# A minibinder against a cyanobacterial EVE domain-containing protein

The target was an EVE domain-containing protein from Cyanobacteriota.

Target sequence: MSNPTYWLCLFNPITWQEFCDAGAEVMGFPETRSRTIKRIKPGDYLLGYMTGVSKWMAVLEVTSEPYFDNSTKIWKQAIFPCRVKVKVVDHLDAETGIPALSLSKQMRMFDSLKTPHWGLLFRITPRELHASDGELLIKAISEAKQKPEA

Starting binder sequence: MSEEAYKTGKKLLNATERLEAAFASLVKNAKSPQELVAKGKILLAGFKAVYSLVEEAIKEFKDDILGSDFLKALAGRVLDDIDTAERKIKKAEQ

Here is the predicted structure of the unmutated complex.
């Protein structure tokens, strides 16, 4: 088996709910990212960051080759026709999600950050993560799913 | 990531987003294939100019690991935009 690639991906509460309402089986990206999504392959992971609350919240496993679908509407804001099939491995919600900065000292993604404007790091998606960051996120989300709130 | 790399990266990202919005509007609203081709080629040249600036910024900030990694991700996004623009223009020329 080839090594998986770990991809940073975004949701907001609305697009996450729409993803779930459609069966939580399809992830979509803008048509302009079609060149990049062709590098996504079955067995890769998409690591979901929820904007607005700034939390890590989802682990999705890619289960298909990339495909194009500009007719099946899932999201109201846009069609997002560059698509892959996925399986939800674990997810949290806005309350139980892991604050992005709570992991920053452990992540290569934040290493040597000297500006307070860390949000820029999330402005280009999908984006490859270091494998160590991907593995950390999968473990952290799995552990958070198992723990009740105190 | 230094403050200088942040400012440069944000500026180039903003320029990229403006070109993306302009290209999306052109695709949606062009009155003819000829309009899409003519104006699309202008925007494509804009994307290529931004790509060159991003590549220069990667060189300038090579010792800023986070800054250069962000700029490399931005270069990939601009290459995606160039690819998309070229394909749309070619289709309209048919």
């Amino acid at each position: 088996m080839s090594n998986p690639t770990y991809w940073l991906c975004l949701f907001n509460p609305i697009t996450w709910q729409e993803f779930c309402d459609a069966g939580a089986e399809v992830m979509g990206f803008p048509e302009t990212r079609s060149r990049t999504i062709k590098r996504i392959k079955p067995g890769d992971y998409l690591l979901g960051y929820m904007t607005g609350v700034s939390k890590w919240m989802a682990v999705l496993e890619v289960t298909s080759e990339p495909y194009f679908d500009n007719s099946t509407k899932i999201w109201k804001q846009a069609i997002f026709p560059c698509r892959v099939k996925v399986k939800v491995v674990d997810h949290l919600d806005a309350e139980t999600g892991i604050p992005a900065l709570s992991l920053s000292k452990q992540m290569r993604m934040f290493d040597s950050l000297k500006t307070p404007h860390w949000g820029l790091l999330f402005r280009i998606t999908p984006r490859e993560l270091h494998a160590s960051d991907g593995e950390l996120l999968i473990k952290a989300i799995s552990e958070a799913k198992q723990k009740p709130e105190a | 990531m230094s403050e200088e790399a942040y400012k440069t990266g944000k500026k180039l990202l903003n320029a990229t987003e403006r070109l993306e919005a302009a290209f999306a509007s052109l695709v949606k609203n062009a009155k003819s294939p000829q309009e899409l081709v003519a104006k699309g080629k202008i925007l494509l040249a804009g994307f290529k100019a931004v790509y060159s600036l991003v590549e220069e910024a990667i060189k300038e900030f090579k010792d800023d690991i986070l800054g250069s990694d962000f700029l490399k991700a931005l270069a990939g996004r601009v290459l995606d935009d160039i690819d998309t623009a070229e394909r749309k223009i070619k289709k309209a020329e048919q």

All structures and effects on binding described here came from computation, and none was measured.

## The target's surface from Arg108 to Leu121

The first variant, I65R in the binder's third helix, was predicted to improve binding. Ile65 had made no lasting contact, whereas Arg65 formed a salt bridge with the target's Asp111 and a hydrogen bond to the backbone of its Arg108. These bonds apparently outweighed the nearby positive charge of Arg108, and the variant became the best design so far.

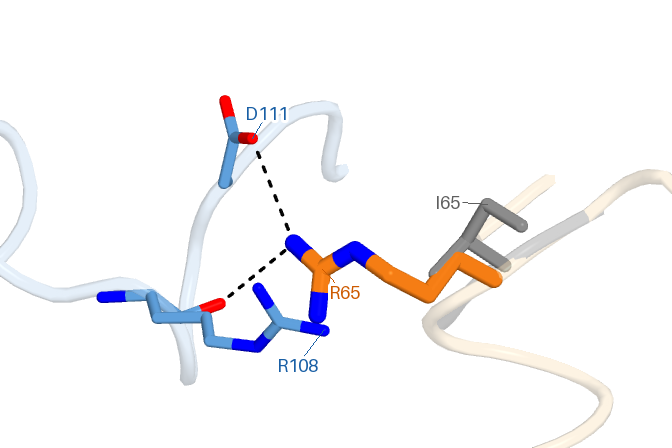
I65R beside the target's Arg108 and Asp111, with the old side chain gray, the new one orange and target residues blue. Throughout, dashed lines are the polar contacts of just the one model drawn; the text goes by what most predictions agree on, which may be fewer bonds.

Combining Y6P with K91E brought a large predicted loss. In the first helix, Tyr6 had rested against the target's Thr115, His117 and Leu120, but proline met only Leu113, and the binder's Met1 lost backbone hydrogen bonds to the target. Position 91 made no stable contact either way, so the helix-disrupting proline was the likelier cause.

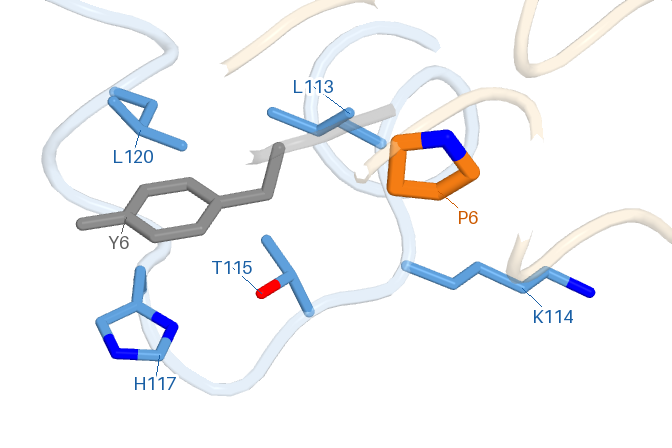
Y6P with the target's Leu113, Thr115, His117 and Leu120.

Y6F with R65E ranked far lower than the best design so far. Phe6 shifted to the target's Leu120 and Leu121, while Glu65 paired with Arg108 in place of Asp111. Charge complementarity with Arg108 was not enough to carry this combination.

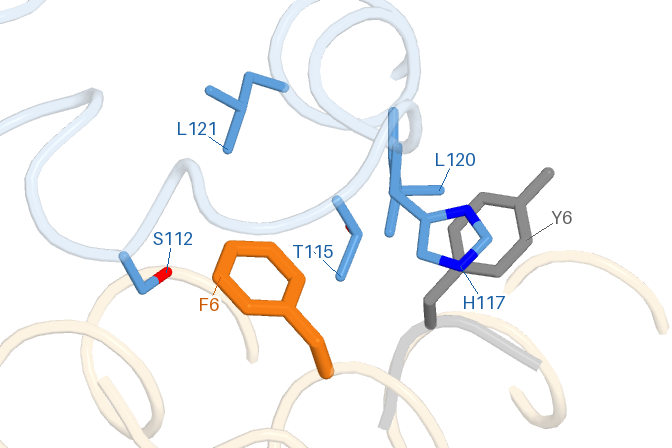
Y6F among the target's Thr115, His117, Leu120 and Leu121.

## Along the binder's third helix and its neighbours

L74F and R77Q together were predicted to diminish binding. Phe74 still touched the target's Ile124, as leucine had, but the binder's Ala73 lost its contact there. Gln77 gained a hydrogen bond to the target's Arg33 and gave up arginine's bond to the Arg123 backbone. Either the bulkier ring or the shorter reach of glutamine could have been responsible.

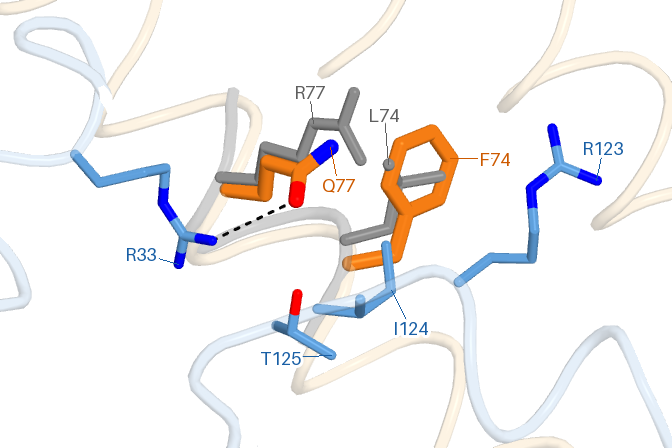
L74F and R77Q near the target's Arg33, Arg123 and Ile124.

A large predicted loss followed L66Q with L79V. Leu66 had lain against the target's Phe110, Asp111 and Leu113; glutamine kept only the Asp111 contact and hydrogen-bonded to the backbone of Arg108 and Asp111. Val79 still met the target's Arg35, but the binder's adjacent Asp80 lost its salt bridge to that arginine, so the damage could have arisen at either site.

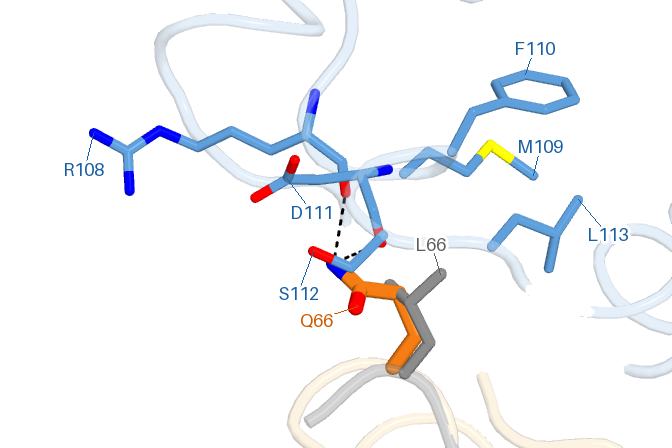
L66Q beside the target's Arg108, Phe110, Asp111 and Leu113.

The variant carrying E3Q and K88E also ranked far lower. Glu3, in the first helix, had hydrogen-bonded to the target's Thr115, which glutamine merely grazed. In the third helix, Glu88 replaced lysine's salt bridge to the target's Glu31 with a probably repulsive pairing of negative charges.

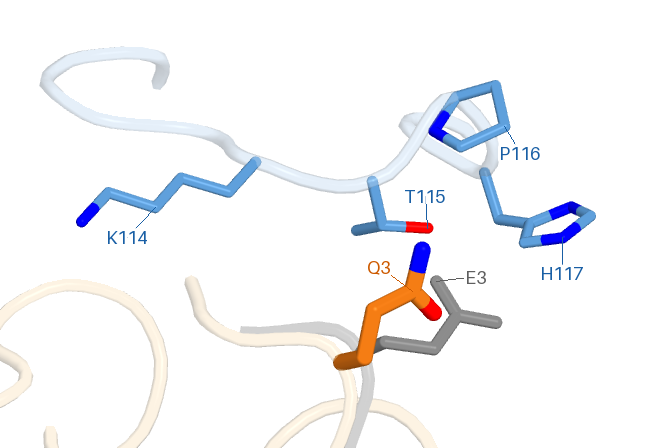
E3Q near the target's Lys114, Thr115 and Pro116.

L74D with D80E was predicted to impair binding severely, and no reliable complex emerged. Leu74 had covered the target's Ile124, a hydrophobic partner ill suited to aspartate. Asp80 had formed salt bridges with Arg33 and Arg35 and a hydrogen bond with Thr36, a network that a longer side chain might have strained.

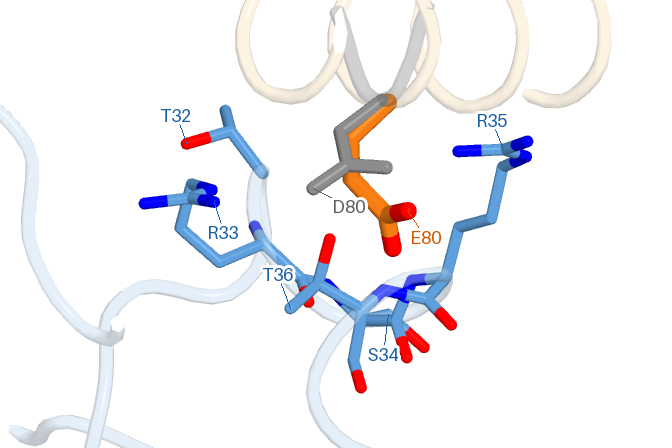
D80E, laid onto the earlier design's pose, with the target's Arg33, Arg35 and Thr36.

D83E left the ranking essentially unchanged. Both acids leaned against the target's Arg35, suggesting room for either length at this third-helix position. The edit was not kept.

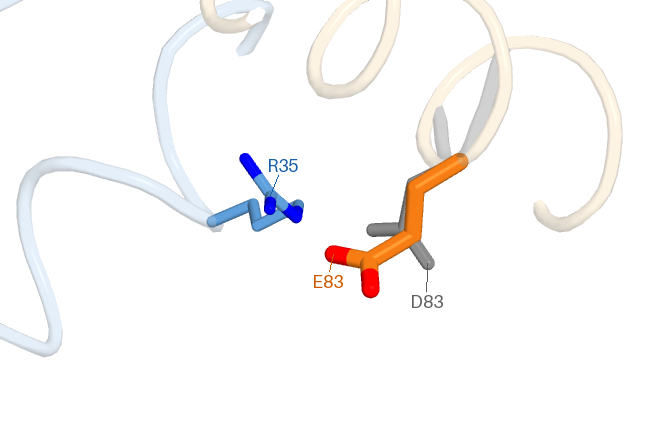
D83E next to the target's Arg35.

## The patch around the target's Leu120 and Ile124

Pairing E3D with F70K produced a large predicted loss, with no dependable placement of the binder. Phe70, in the third helix, had spanned the target's Leu120 and Ile124, where a charged lysine would plausibly be costly to bury. The shorter Asp3 might also have fallen short of the target's Thr115.

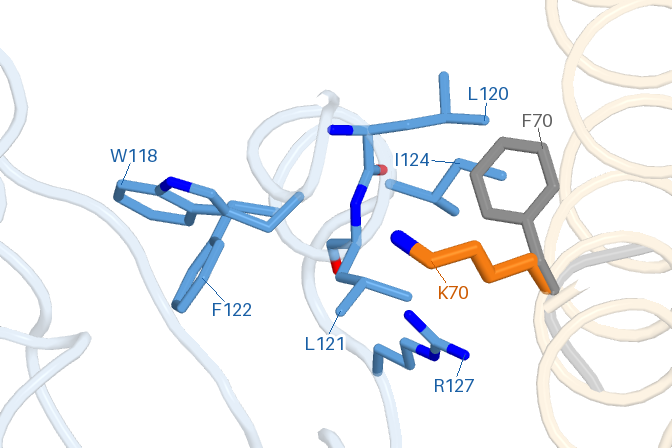
F70K, laid onto the earlier design's pose, near the target's Leu120 and Ile124.

Y6F with R65P was predicted to diminish binding sharply. Here Phe6 preserved tyrosine's contacts with the target's Thr115, His117 and Leu120, whereas Pro65 lost arginine's bonds to Asp111 and Arg108. That pointed toward position 65, although the missing tyrosine hydroxyl could not be excluded.

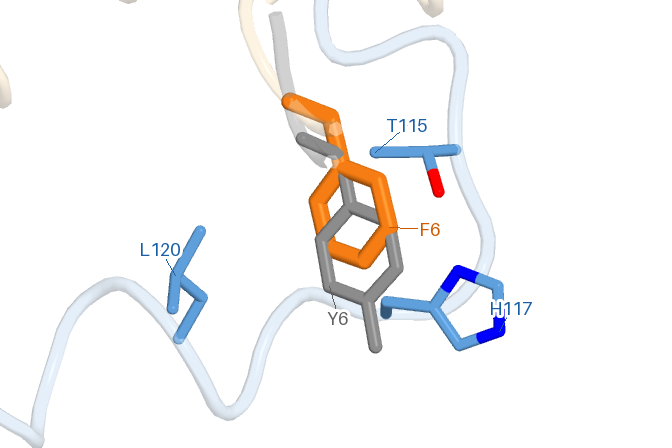
Y6F against the target's Thr115, His117 and Leu120.

R65A with F70L ranked far lower. Alanine was too short to reach the target's Asp111, and Leu70 met Leu120 and Ile124 with a smaller side chain than phenylalanine. Further along the helix, the binder's Asp80 also lost its salt bridge with the target's Arg35.

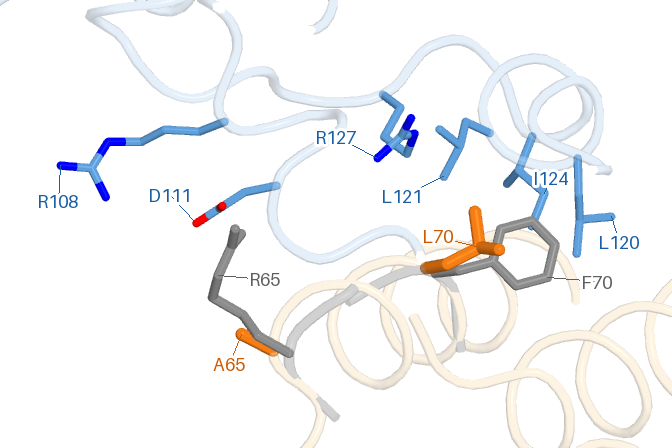
R65A and F70L with the target's Arg108, Asp111, Leu120 and Ile124.

## Contacts with the target's Met109, Arg123 and Glu31–Thr36

L66S with T84Y, both in the third helix, was predicted to boost binding. Ser66 gave up leucine's contacts with the target's Phe110 and Leu113 but hydrogen-bonded to the Met109 backbone. Tyr84 lost threonine's bond to the target's Thr32 backbone and lay across Glu31 and Thr32.

Elsewhere, the binder's Asp69 gained a salt bridge with Arg108 and its Met1 a backbone hydrogen bond with Asp111, while its Glu3 and Lys88 lost their bonds to Thr115 and Glu31. A small serine may have let the loop settle differently, or the ring may have added useful surface, but their shares could not be separated. Both edits joined I65R in the best design so far.

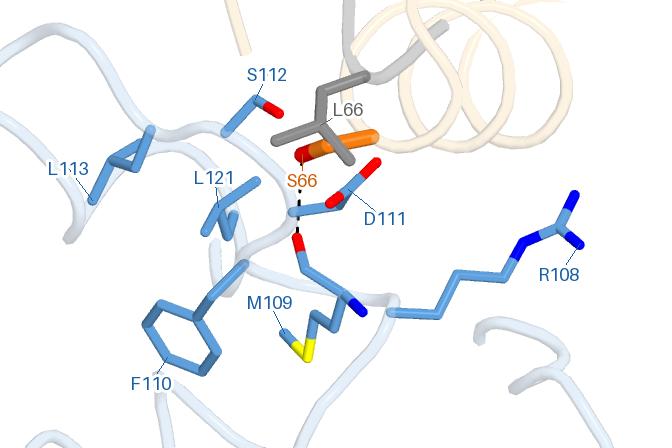
L66S beside the target's Met109, Phe110, Asp111 and Leu113.

E17P with D80E gave a large predicted loss against this new reference. Proline removed Glu17's salt bridge to the target's Arg123 and probably distorted the first helix. Glu80 stayed bonded to Arg33 and Thr36 but lacked aspartate's salt bridge with Arg35.

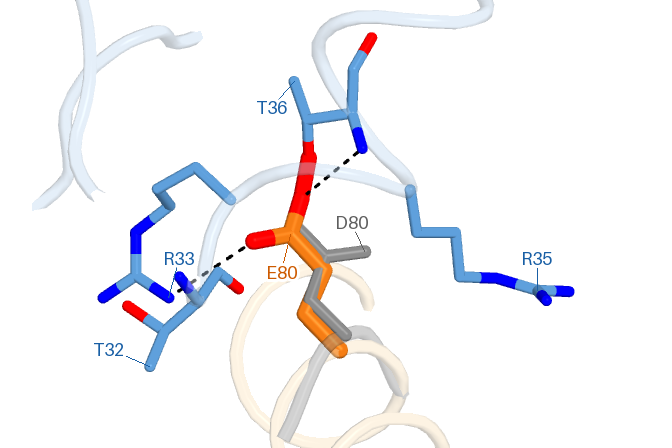
D80E among the target's Thr32, Arg33, Arg35 and Thr36.

N14A made no appreciable difference to the ranking and was set aside. Asn14, in the first helix, had only brushed the target's Arg123, so little seemed to be lost when alanine left that contact.

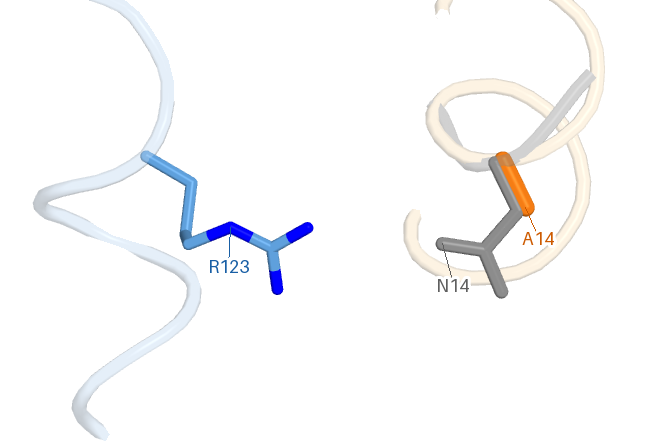
N14A near the target's Arg123.

R65K with D80E ranked lower. Lys65 touched the target's Asp111 without forming arginine's salt bridge, and Glu80 again missed the salt bridge with Arg35. Both edits conserved charge, which suggested that side-chain geometry mattered at one or both sites.

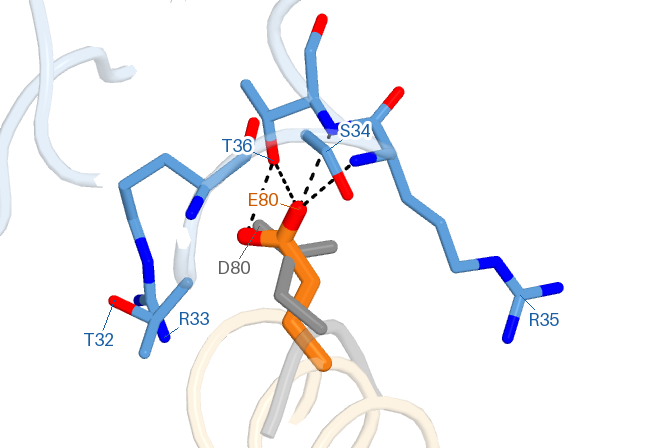
D80E facing the target's Arg33, Arg35 and Thr36.

## The central hydrophobic patch and the flanking arginines

E17K with A73R was predicted to impair binding heavily and yielded no trustworthy complex. Lys17 put a positive charge where glutamate had paired with the target's Arg123. In the third helix, Ala73 had fitted against the target's Ile124 and Arg127, where arginine could have caused both crowding and repulsion.

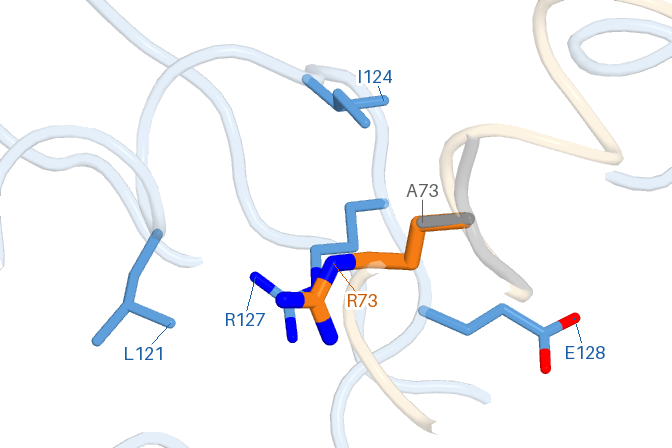
A73R, laid onto the earlier design's pose, near the target's Ile124 and Arg127.

F70Y ranked about level with the best design so far and was not adopted. Tyrosine retained the ring's contacts with the target's Leu120 and Ile124 and also reached Leu121, so the patch appeared to accept either aromatic residue.

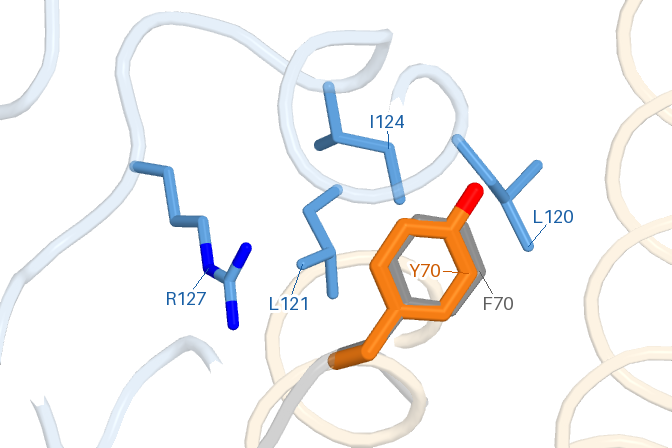
F70Y against the target's Leu120, Leu121 and Ile124.

D80M alone caused a large predicted loss, leaving the binder without a credible docked position. Methionine could not reproduce aspartate's salt bridges to the target's Arg33 and Arg35 or its hydrogen bonds to Thr36. This single edit gave the most direct evidence that the interface depended on Asp80.

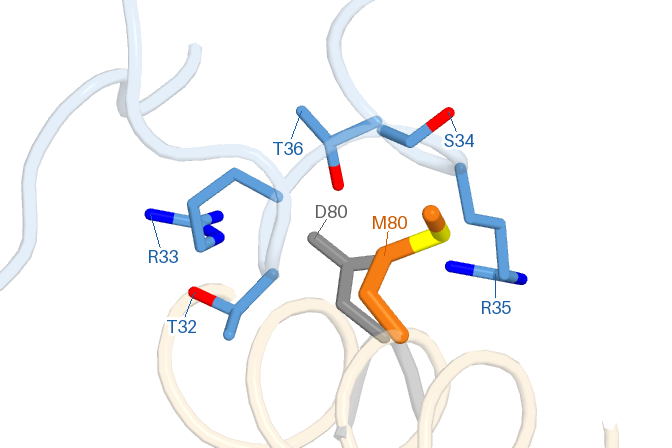
D80M, laid onto the earlier design's pose, with the target's Arg33, Arg35 and Thr36.

## What the predictions favored

The best design overall carried I65R, L66S and T84Y. It ranked far higher than the starting binder, with a confidently predicted interface.

Final binder sequence: MSEEAYKTGKKLLNATERLEAAFASLVKNAKSPQELVAKGKILLAGFKAVYSLVEEAIKEFKDDRSGSDFLKALAGRVLDDIDYAERKIKKAEQ

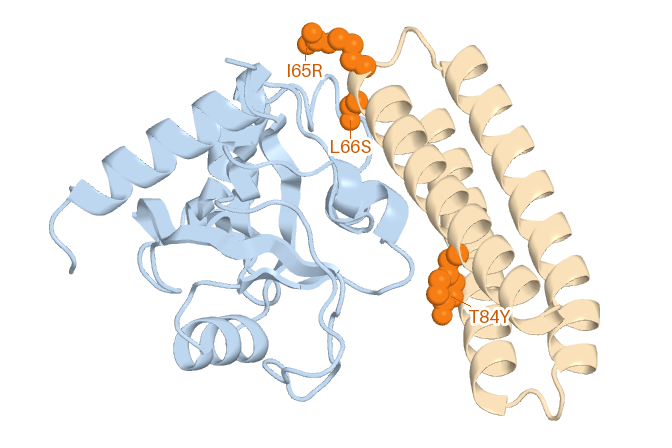
The final complex, with the target pale blue, the binder pale orange and side chains that differ from the start as orange spheres.

The predictions favored a third helix with Asp80 facing the target's Arg33, Arg35 and Thr36, and Arg65 reaching its Asp111. Between them, the target's Leu120 and Ile124 suited an aromatic ring at binder position 70, with Ala73 and Leu74 alongside and Arg77 reaching the Arg123 backbone. Ser66 and Tyr84 were favored as a pair. In the first helix, the best design kept Tyr6 against the target's Thr115, His117 and Leu120, and Glu17 opposite Arg123. Position 14 tolerated alanine, and position 83 either acid.

The predictions disfavored replacing Asp80 with methionine. On the weaker evidence of paired edits, they also argued against glutamate there, replacing Arg65, putting charges on the hydrophobic patch, placing like charges opposite the target's Glu31, Arg123 or Arg127, and introducing proline into the contacting helices.